Target, thioredoxin domain-containing protein 12-like from Petromyzon marinus: MRGAVLLFLLLGLLAASEARKKRSKGDGFGEHIDWVPTLETALEKAKASGKPIMLVLHKDWCPRCQDLKPQISGSTKIYRMSGDFVMVQTEEDPQGDQFALDGHYAPRILFLHPNGQVMKEVYNKSAHQYKYYYSLSKQIEESMDKAKELAYREL

Starting minibinder: MSLEELAEEFARLWPELSKGPILPSDMAKFMAFARAIVAGDREAAERYLREVREIVRRKREERRRAARQ

Predicted complex (target, then binder):
Amino acid sequence: MRGAVLLFLLLGLLAASEARKKRSKGDGFGEHIDWVPTLETALEKAKASGKPIMLVLHKDWCPRCQDLKPQISGSTKIYRMSGDFVMVQTEEDPQGDQFALDGHYAPRILFLHPNGQVMKEVYNKSAHQYKYYYSLSKQIEESMDKAKELAYREL
Amino acid sequence: MSLEELAEEFARLWPELSKGPILPSDMAKFMAFARAIVAGDREAAERYLREVREIVRRKREERRRAARQ
């Protein structure tokens, strides 16, 4: 029947809840990118540099989070633009309503002003119901362009 | 329903459940269902599968609303 397929699915779900500590600082999102280790560090660096933050929220158990890794790591444009941001990826959900405006789902990509405020207007324009869910490099690149534009504007 | 029948239903629902982003609270219910199946606890598996069906219904309704703008 489909018992073997289900067994792999169930074992995969249970195994995914136990993350192993062998990952690099990029955790598959691209080692060429200078990922900072925590949102707290990212906020400090952003305040010091005046750079916006690109915050990637993900979970090891999340299939779409695993799919997102090659989309980020494989994009030359994301890499080139990453120098204009403080780049951070984390499995830790940040505190505050601004980080989950349309839900606490994984993955989410959020862009923050240098002062730490979420750029609510920067979202995946191709999204249906999950505004901060991205699945393609090009969608992320477009939002990175918009976030850069906003970060350098006098508001 | 048998444990096998419950597991087969979950397998049929899984593509829809995993197509997009996942709430941690929803994943917790999927894992609870998986644990119940592995443990052979049919009553718990049935209970969690009912919760999984509610998640599917919620996701379908949310999709319909999003399509409406």

All structures and binding changes here were computed from modelled interfaces, not measured.

## Design 1

The K19M, P24Y, M31L, K59E variant was predicted to bind about as tightly as the starting design, which remained the reference. Binder Pro24, in helix 2, had rested against target Trp61. Tyrosine also reached the target's Lys59, Asp93 and His104 through Ala106, and hydrogen-bonded to Asp93, Arg108 and the His104 backbone. Losses elsewhere, such as binder Met31's contact with target Ser17, may have offset this.

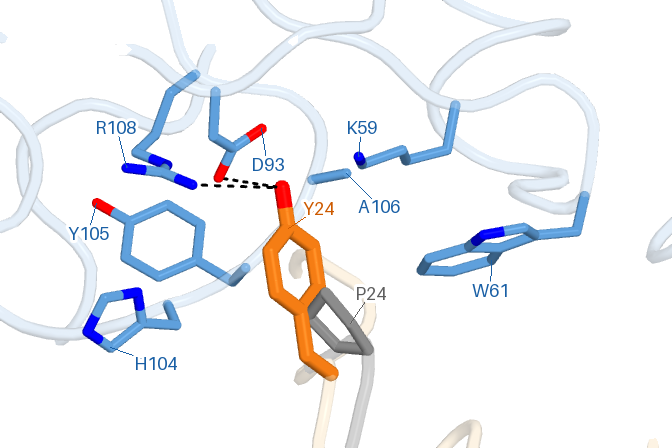
P24Y near target Trp61, Asp93, His104 and Arg108, with the old side chain gray, the new one orange and target residues blue. Each close-up shows one of several predicted models, with close polar atoms joined by dashes; the discussion ignores those that don't recur across predictions.

## Design 2

P21V with M27Y made predicted binding far weaker, and the pair was dropped. The binder's loop residue Pro21 had sat against target Tyr105, Tyr130 and Tyr133, and its Met27 against target Leu13 and Trp61. No reliable pose emerged, so either substitution could have been responsible.

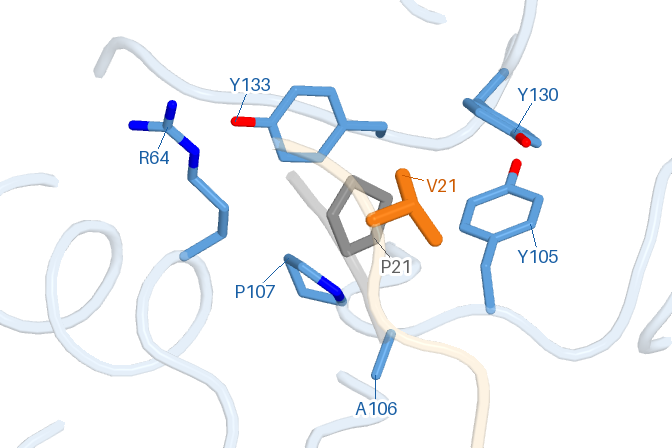
P21V beside target Tyr105, Tyr130 and Tyr133.

## Design 3

Next came I22H, K59R and R63F, which were predicted to reduce binding and were not kept. In the binder's loop, histidine preserved Ile22's backbone hydrogen bond to target Ala106 but lost its packing against Trp61. That nonpolar contact may have mattered more than the new ones between binder Phe63 and target His128 and Gln129.

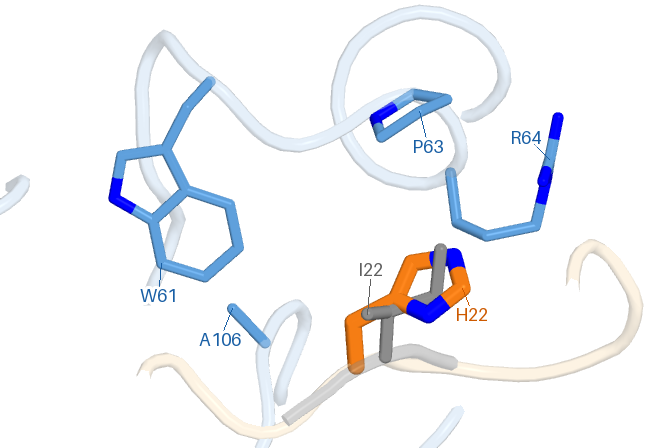
I22H near target Trp61 and Ala106.

## Design 4

With P21L and A34Y in place, the binder was expected to bind far worse, and the reference stood. Again no dependable pose was found. Leucine lacks proline's backbone-restraining ring, while tyrosine may have been too large where binder Ala34, in helix 2, had met target Leu10 and Leu14.

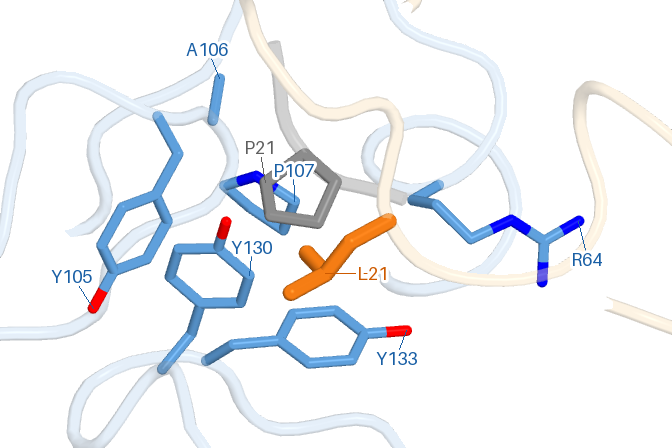
P21L beside target Tyr105, Tyr130 and Tyr133.

## Design 5

The S18G, G20M, I22V, P24L variant was predicted to bind less tightly than the reference and was discarded. Binder Val22 kept isoleucine's contacts, and Leu24 reached target Lys59, Asp93 and His104, though without tyrosine's side-chain hydrogen bonds. The binder's Leu23 and Ala66 each lost packing, but the contacts did not clearly explain the decline.

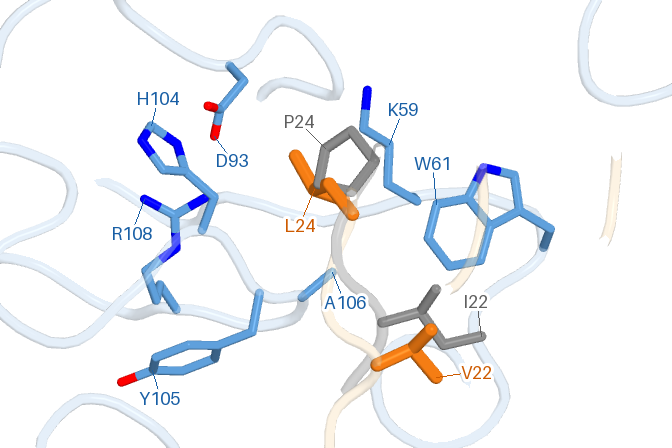
P24L and I22V near target Trp61, Asp93, His104 and Ala106.

## Design 6

G20Q with I22N made modelled binding weaker, so neither was retained. Binder Gln20, like glycine, only grazed the target. Polar Asn22 held the backbone bond to target Ala106 but traded Trp61 for Cys62. The pose shifted, pulling binder Phe10 off target Leu9 and Leu13. As with histidine, position 22 seemed poorly served by a polar side chain.

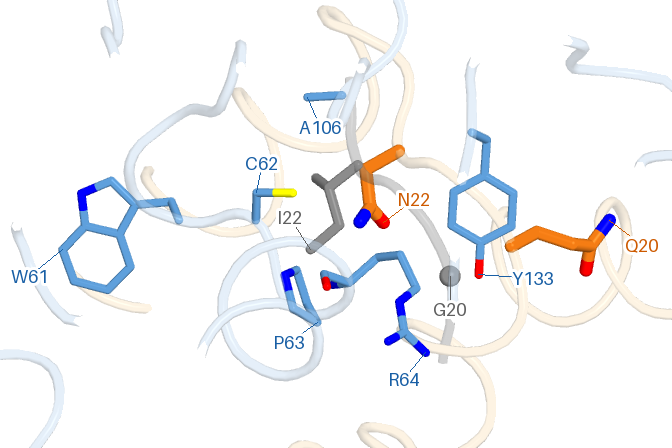
I22N and G20Q near target Trp61, Cys62, Arg64 and Ala106.

## Design 7

R12L, L23A and F33W followed, with a prediction of little change in binding, and the reference stayed. Shortening binder Leu23 gave up most of its packing against target His104 and Tyr105, while positions 12 and 33 made no steady contact. Either that loop side chain was dispensable, or gains elsewhere compensated.

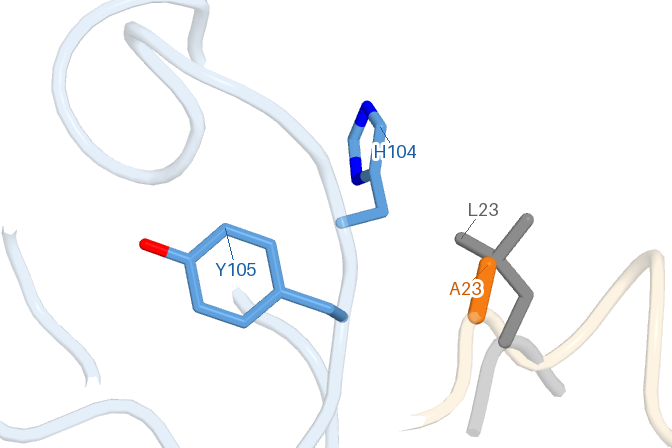
L23A beside target His104 and Tyr105.

## Design 8

With F10D and F33W in place, the binder was predicted to bind far worse, and both were dropped. No pose could be trusted. Binder Phe10, in helix 1, had lain against target Leu9, Leu10 and Leu13. Since design 7 tolerated F33W, the likelier cause was aspartate, whose charge is costly to bury among leucines.

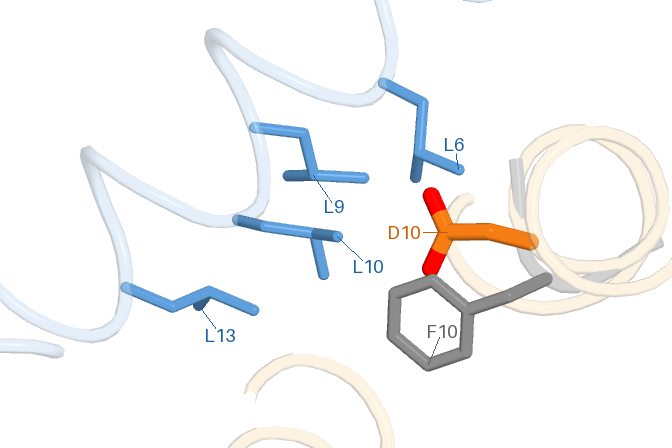
F10D near target Leu9, Leu10 and Leu13, with the variant laid onto the earlier design's pose.

## Design 9

The R12K, P21G, F30L, R63F variant was predicted to bind far less tightly than the reference and was set aside. It gave no reliable pose. Glycine would loosen the binder's loop and remove the ring that had faced the target's tyrosines, although the other substitutions could have contributed.

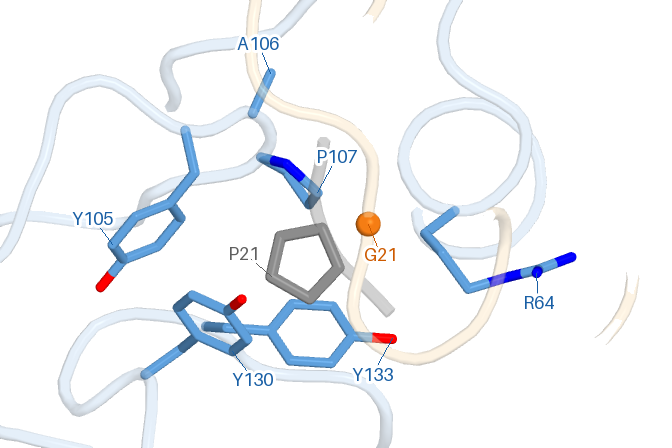
P21G near target Tyr105, Tyr130 and Tyr133, with the variant superimposed on the earlier design's pose.

## Design 10

F10H, K19Y and I22L made predicted binding stronger, and this design became the reference. Binder Leu22 preserved the contacts with target Trp61 and Ala106, while Tyr19 only brushed target Arg64. The pose shifted: binder His10 met target Leu7 instead of Leu9, Leu10 and Leu13, and binder Trp14 gained target Pro63. Position 10 thus accepted another ring, but no single contact explained the gain.

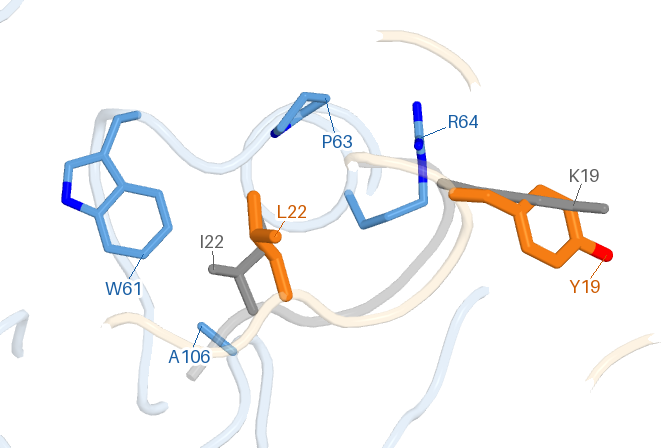
I22L and K19Y near target Trp61, Arg64 and Ala106.

## Design 11

Next were P21I and M27F, predicted to reduce binding greatly and not carried forward. Binder Ile21 still touched target Tyr130 and Tyr133 but lost Tyr105. Binder Phe27 kept target Trp61 and added Ala16, yet the pose moved and helix 1 lost contacts. Every replacement of Pro21 had fared badly, suggesting that its rigid ring mattered, though it was never changed alone.

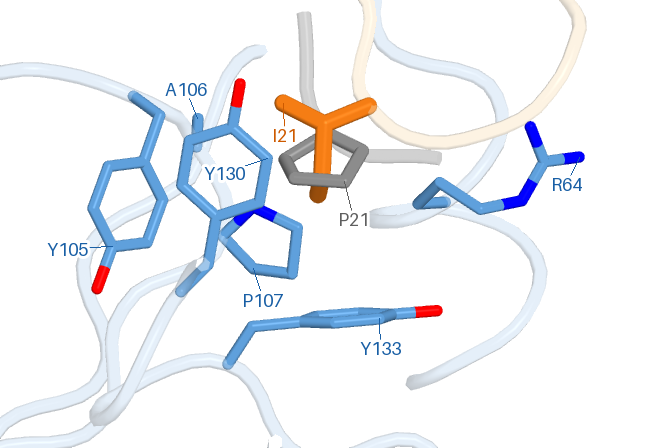
P21I beside target Tyr105, Tyr130 and Tyr133.

## Design 12

With H10F, W14F, K29R and A66E in place, the binder was expected to bind far worse, leaving the reference unchanged. Binder Trp14 had spanned target Leu6, Leu10 and Pro63. In a shifted pose, the smaller Phe14 met only target Phe8, and binder Phe10 moved to target Leu9. Positions 29 and 66 showed no change in contacts, making the loss of tryptophan's broad ring a plausible cause.

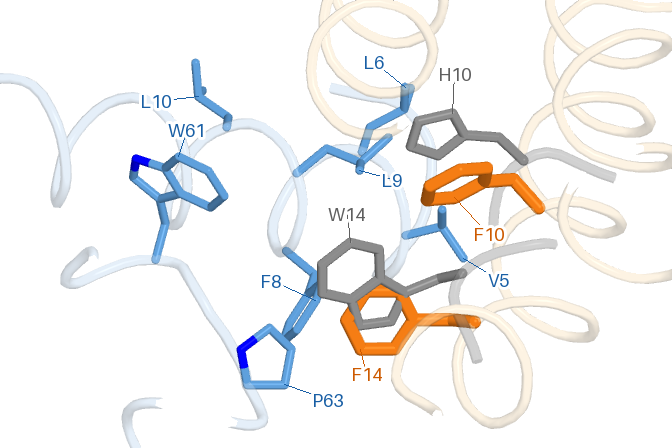
W14F and H10F near target Leu6, Phe8, Leu9, Leu10 and Pro63.

## Design 13

The H10F, P24Y variant was predicted to bind more tightly than the reference and replaced it. Binder Phe10 added target Leu6 and Leu10 to histidine's Leu7 contact. Binder Tyr24 again extended well beyond proline's contact with target Trp61, hydrogen-bonding to Asp93, Arg108 and the His104 backbone. A ring tipped with a hydroxyl seemed suited to this mixed aromatic and charged site, although either substitution could have driven the gain.

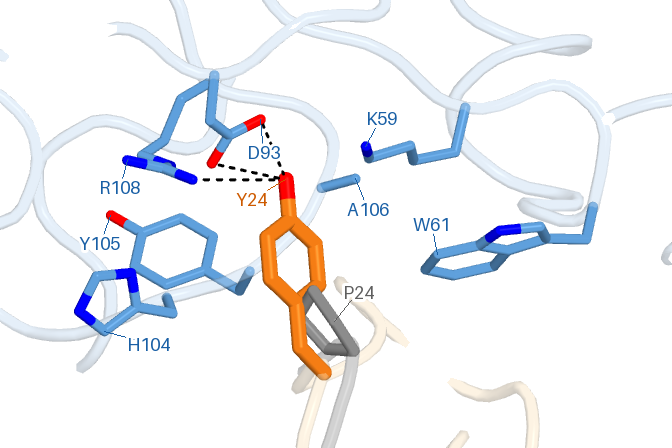
P24Y among target Trp61, Asp93, His104, Tyr105 and Arg108.

## Design 14

Y19K, L22I, E54R and R60L made modelled binding stronger, giving a new reference. The first two restored the binder's original loop, with Ile22 keeping target Trp61 and Ala106 but not Pro63. Positions 54 and 60, in helix 3, had no steady target contact before or after. Binder Met27 regained target Leu13, while binder Arg12 came near the like-charged target Arg2. These contacts left the improvement largely unexplained.

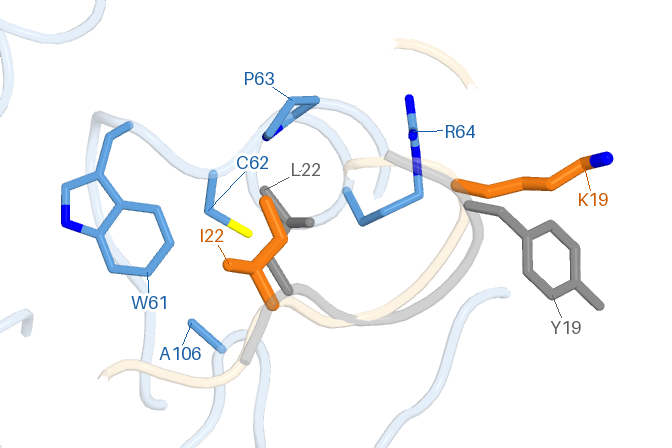
L22I and Y19K near target Trp61, Pro63, Arg64 and Ala106.

## Design 15

E8R, K19H, A34V and A66I came next, were predicted to leave binding about the same, and were not kept. Binder Arg8 packed against target Leu6, which glutamate had only skimmed, whereas Val34 loosened alanine's contact with target Leu10 and Leu14. Binder Ile66 met target His128 as alanine had. Small gains and losses may have cancelled.

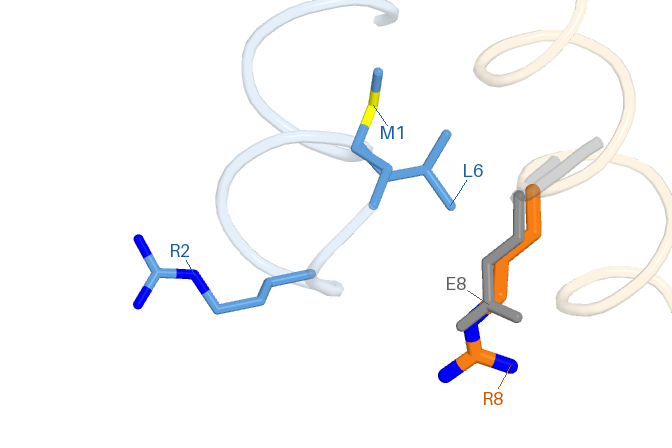
E8R near target Arg2 and Leu6.

## Design 16

With L17F and K19R in place, the binder was expected to bind about as well as before, so the reference stayed. Binder position 17 still made no steady contact. Arg19 formed a backbone hydrogen bond with target Arg64, which lysine had only grazed. Neither this nor the separation of binder Arg12 from target Arg2 brought a net gain.

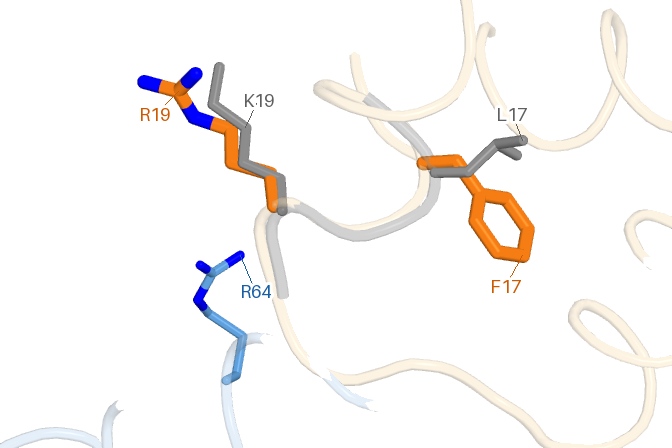
K19R and L17F near target Arg64.

## What the predictions favor

Design 14 was the best overall, predicted to bind far better than the start, with a confidently modelled interface. Its net substitutions were P24Y, E54R and R60L.

Final sequence: MSLEELAEEFARLWPELSKGPILYSDMAKFMAFARAIVAGDREAAERYLREVRRIVRRKLEERRRAARQ

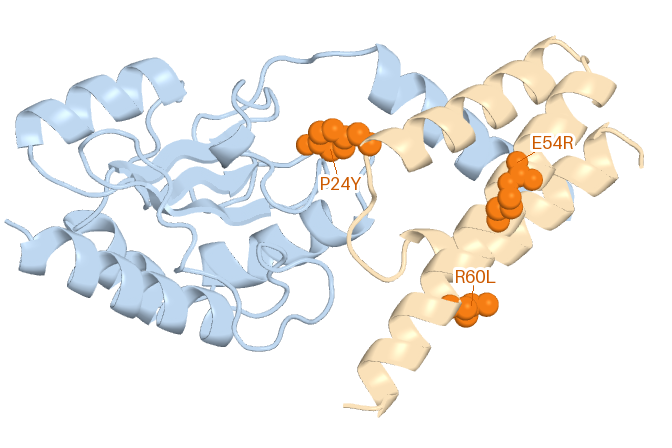
The final complex, with the target pale blue, the binder pale orange and side chains that differ from the start as orange spheres.

The predictions favored a binder loop with proline at 21 against target Tyr105, Tyr130 and Tyr133, and isoleucine or leucine at 22, packing against target Trp61 while its backbone bonded to Ala106. Tyrosine at binder position 24 combined broad packing with hydrogen bonds to target Asp93 and Arg108, though its benefit was never isolated.

The target's leucine-rich N-terminal helix was best matched by binder rings at 10 and 14, preferably phenylalanine and tryptophan, supported by Met27, Met31, Ala34 and Ile37. Binder positions 19 and 23 appeared more forgiving.

The changes to avoid, all inferred from combined substitutions, were replacing Pro21, placing a polar residue at 22 or a negative charge at 10, shrinking Trp14, and possibly putting bulky aromatics at 27 or 34.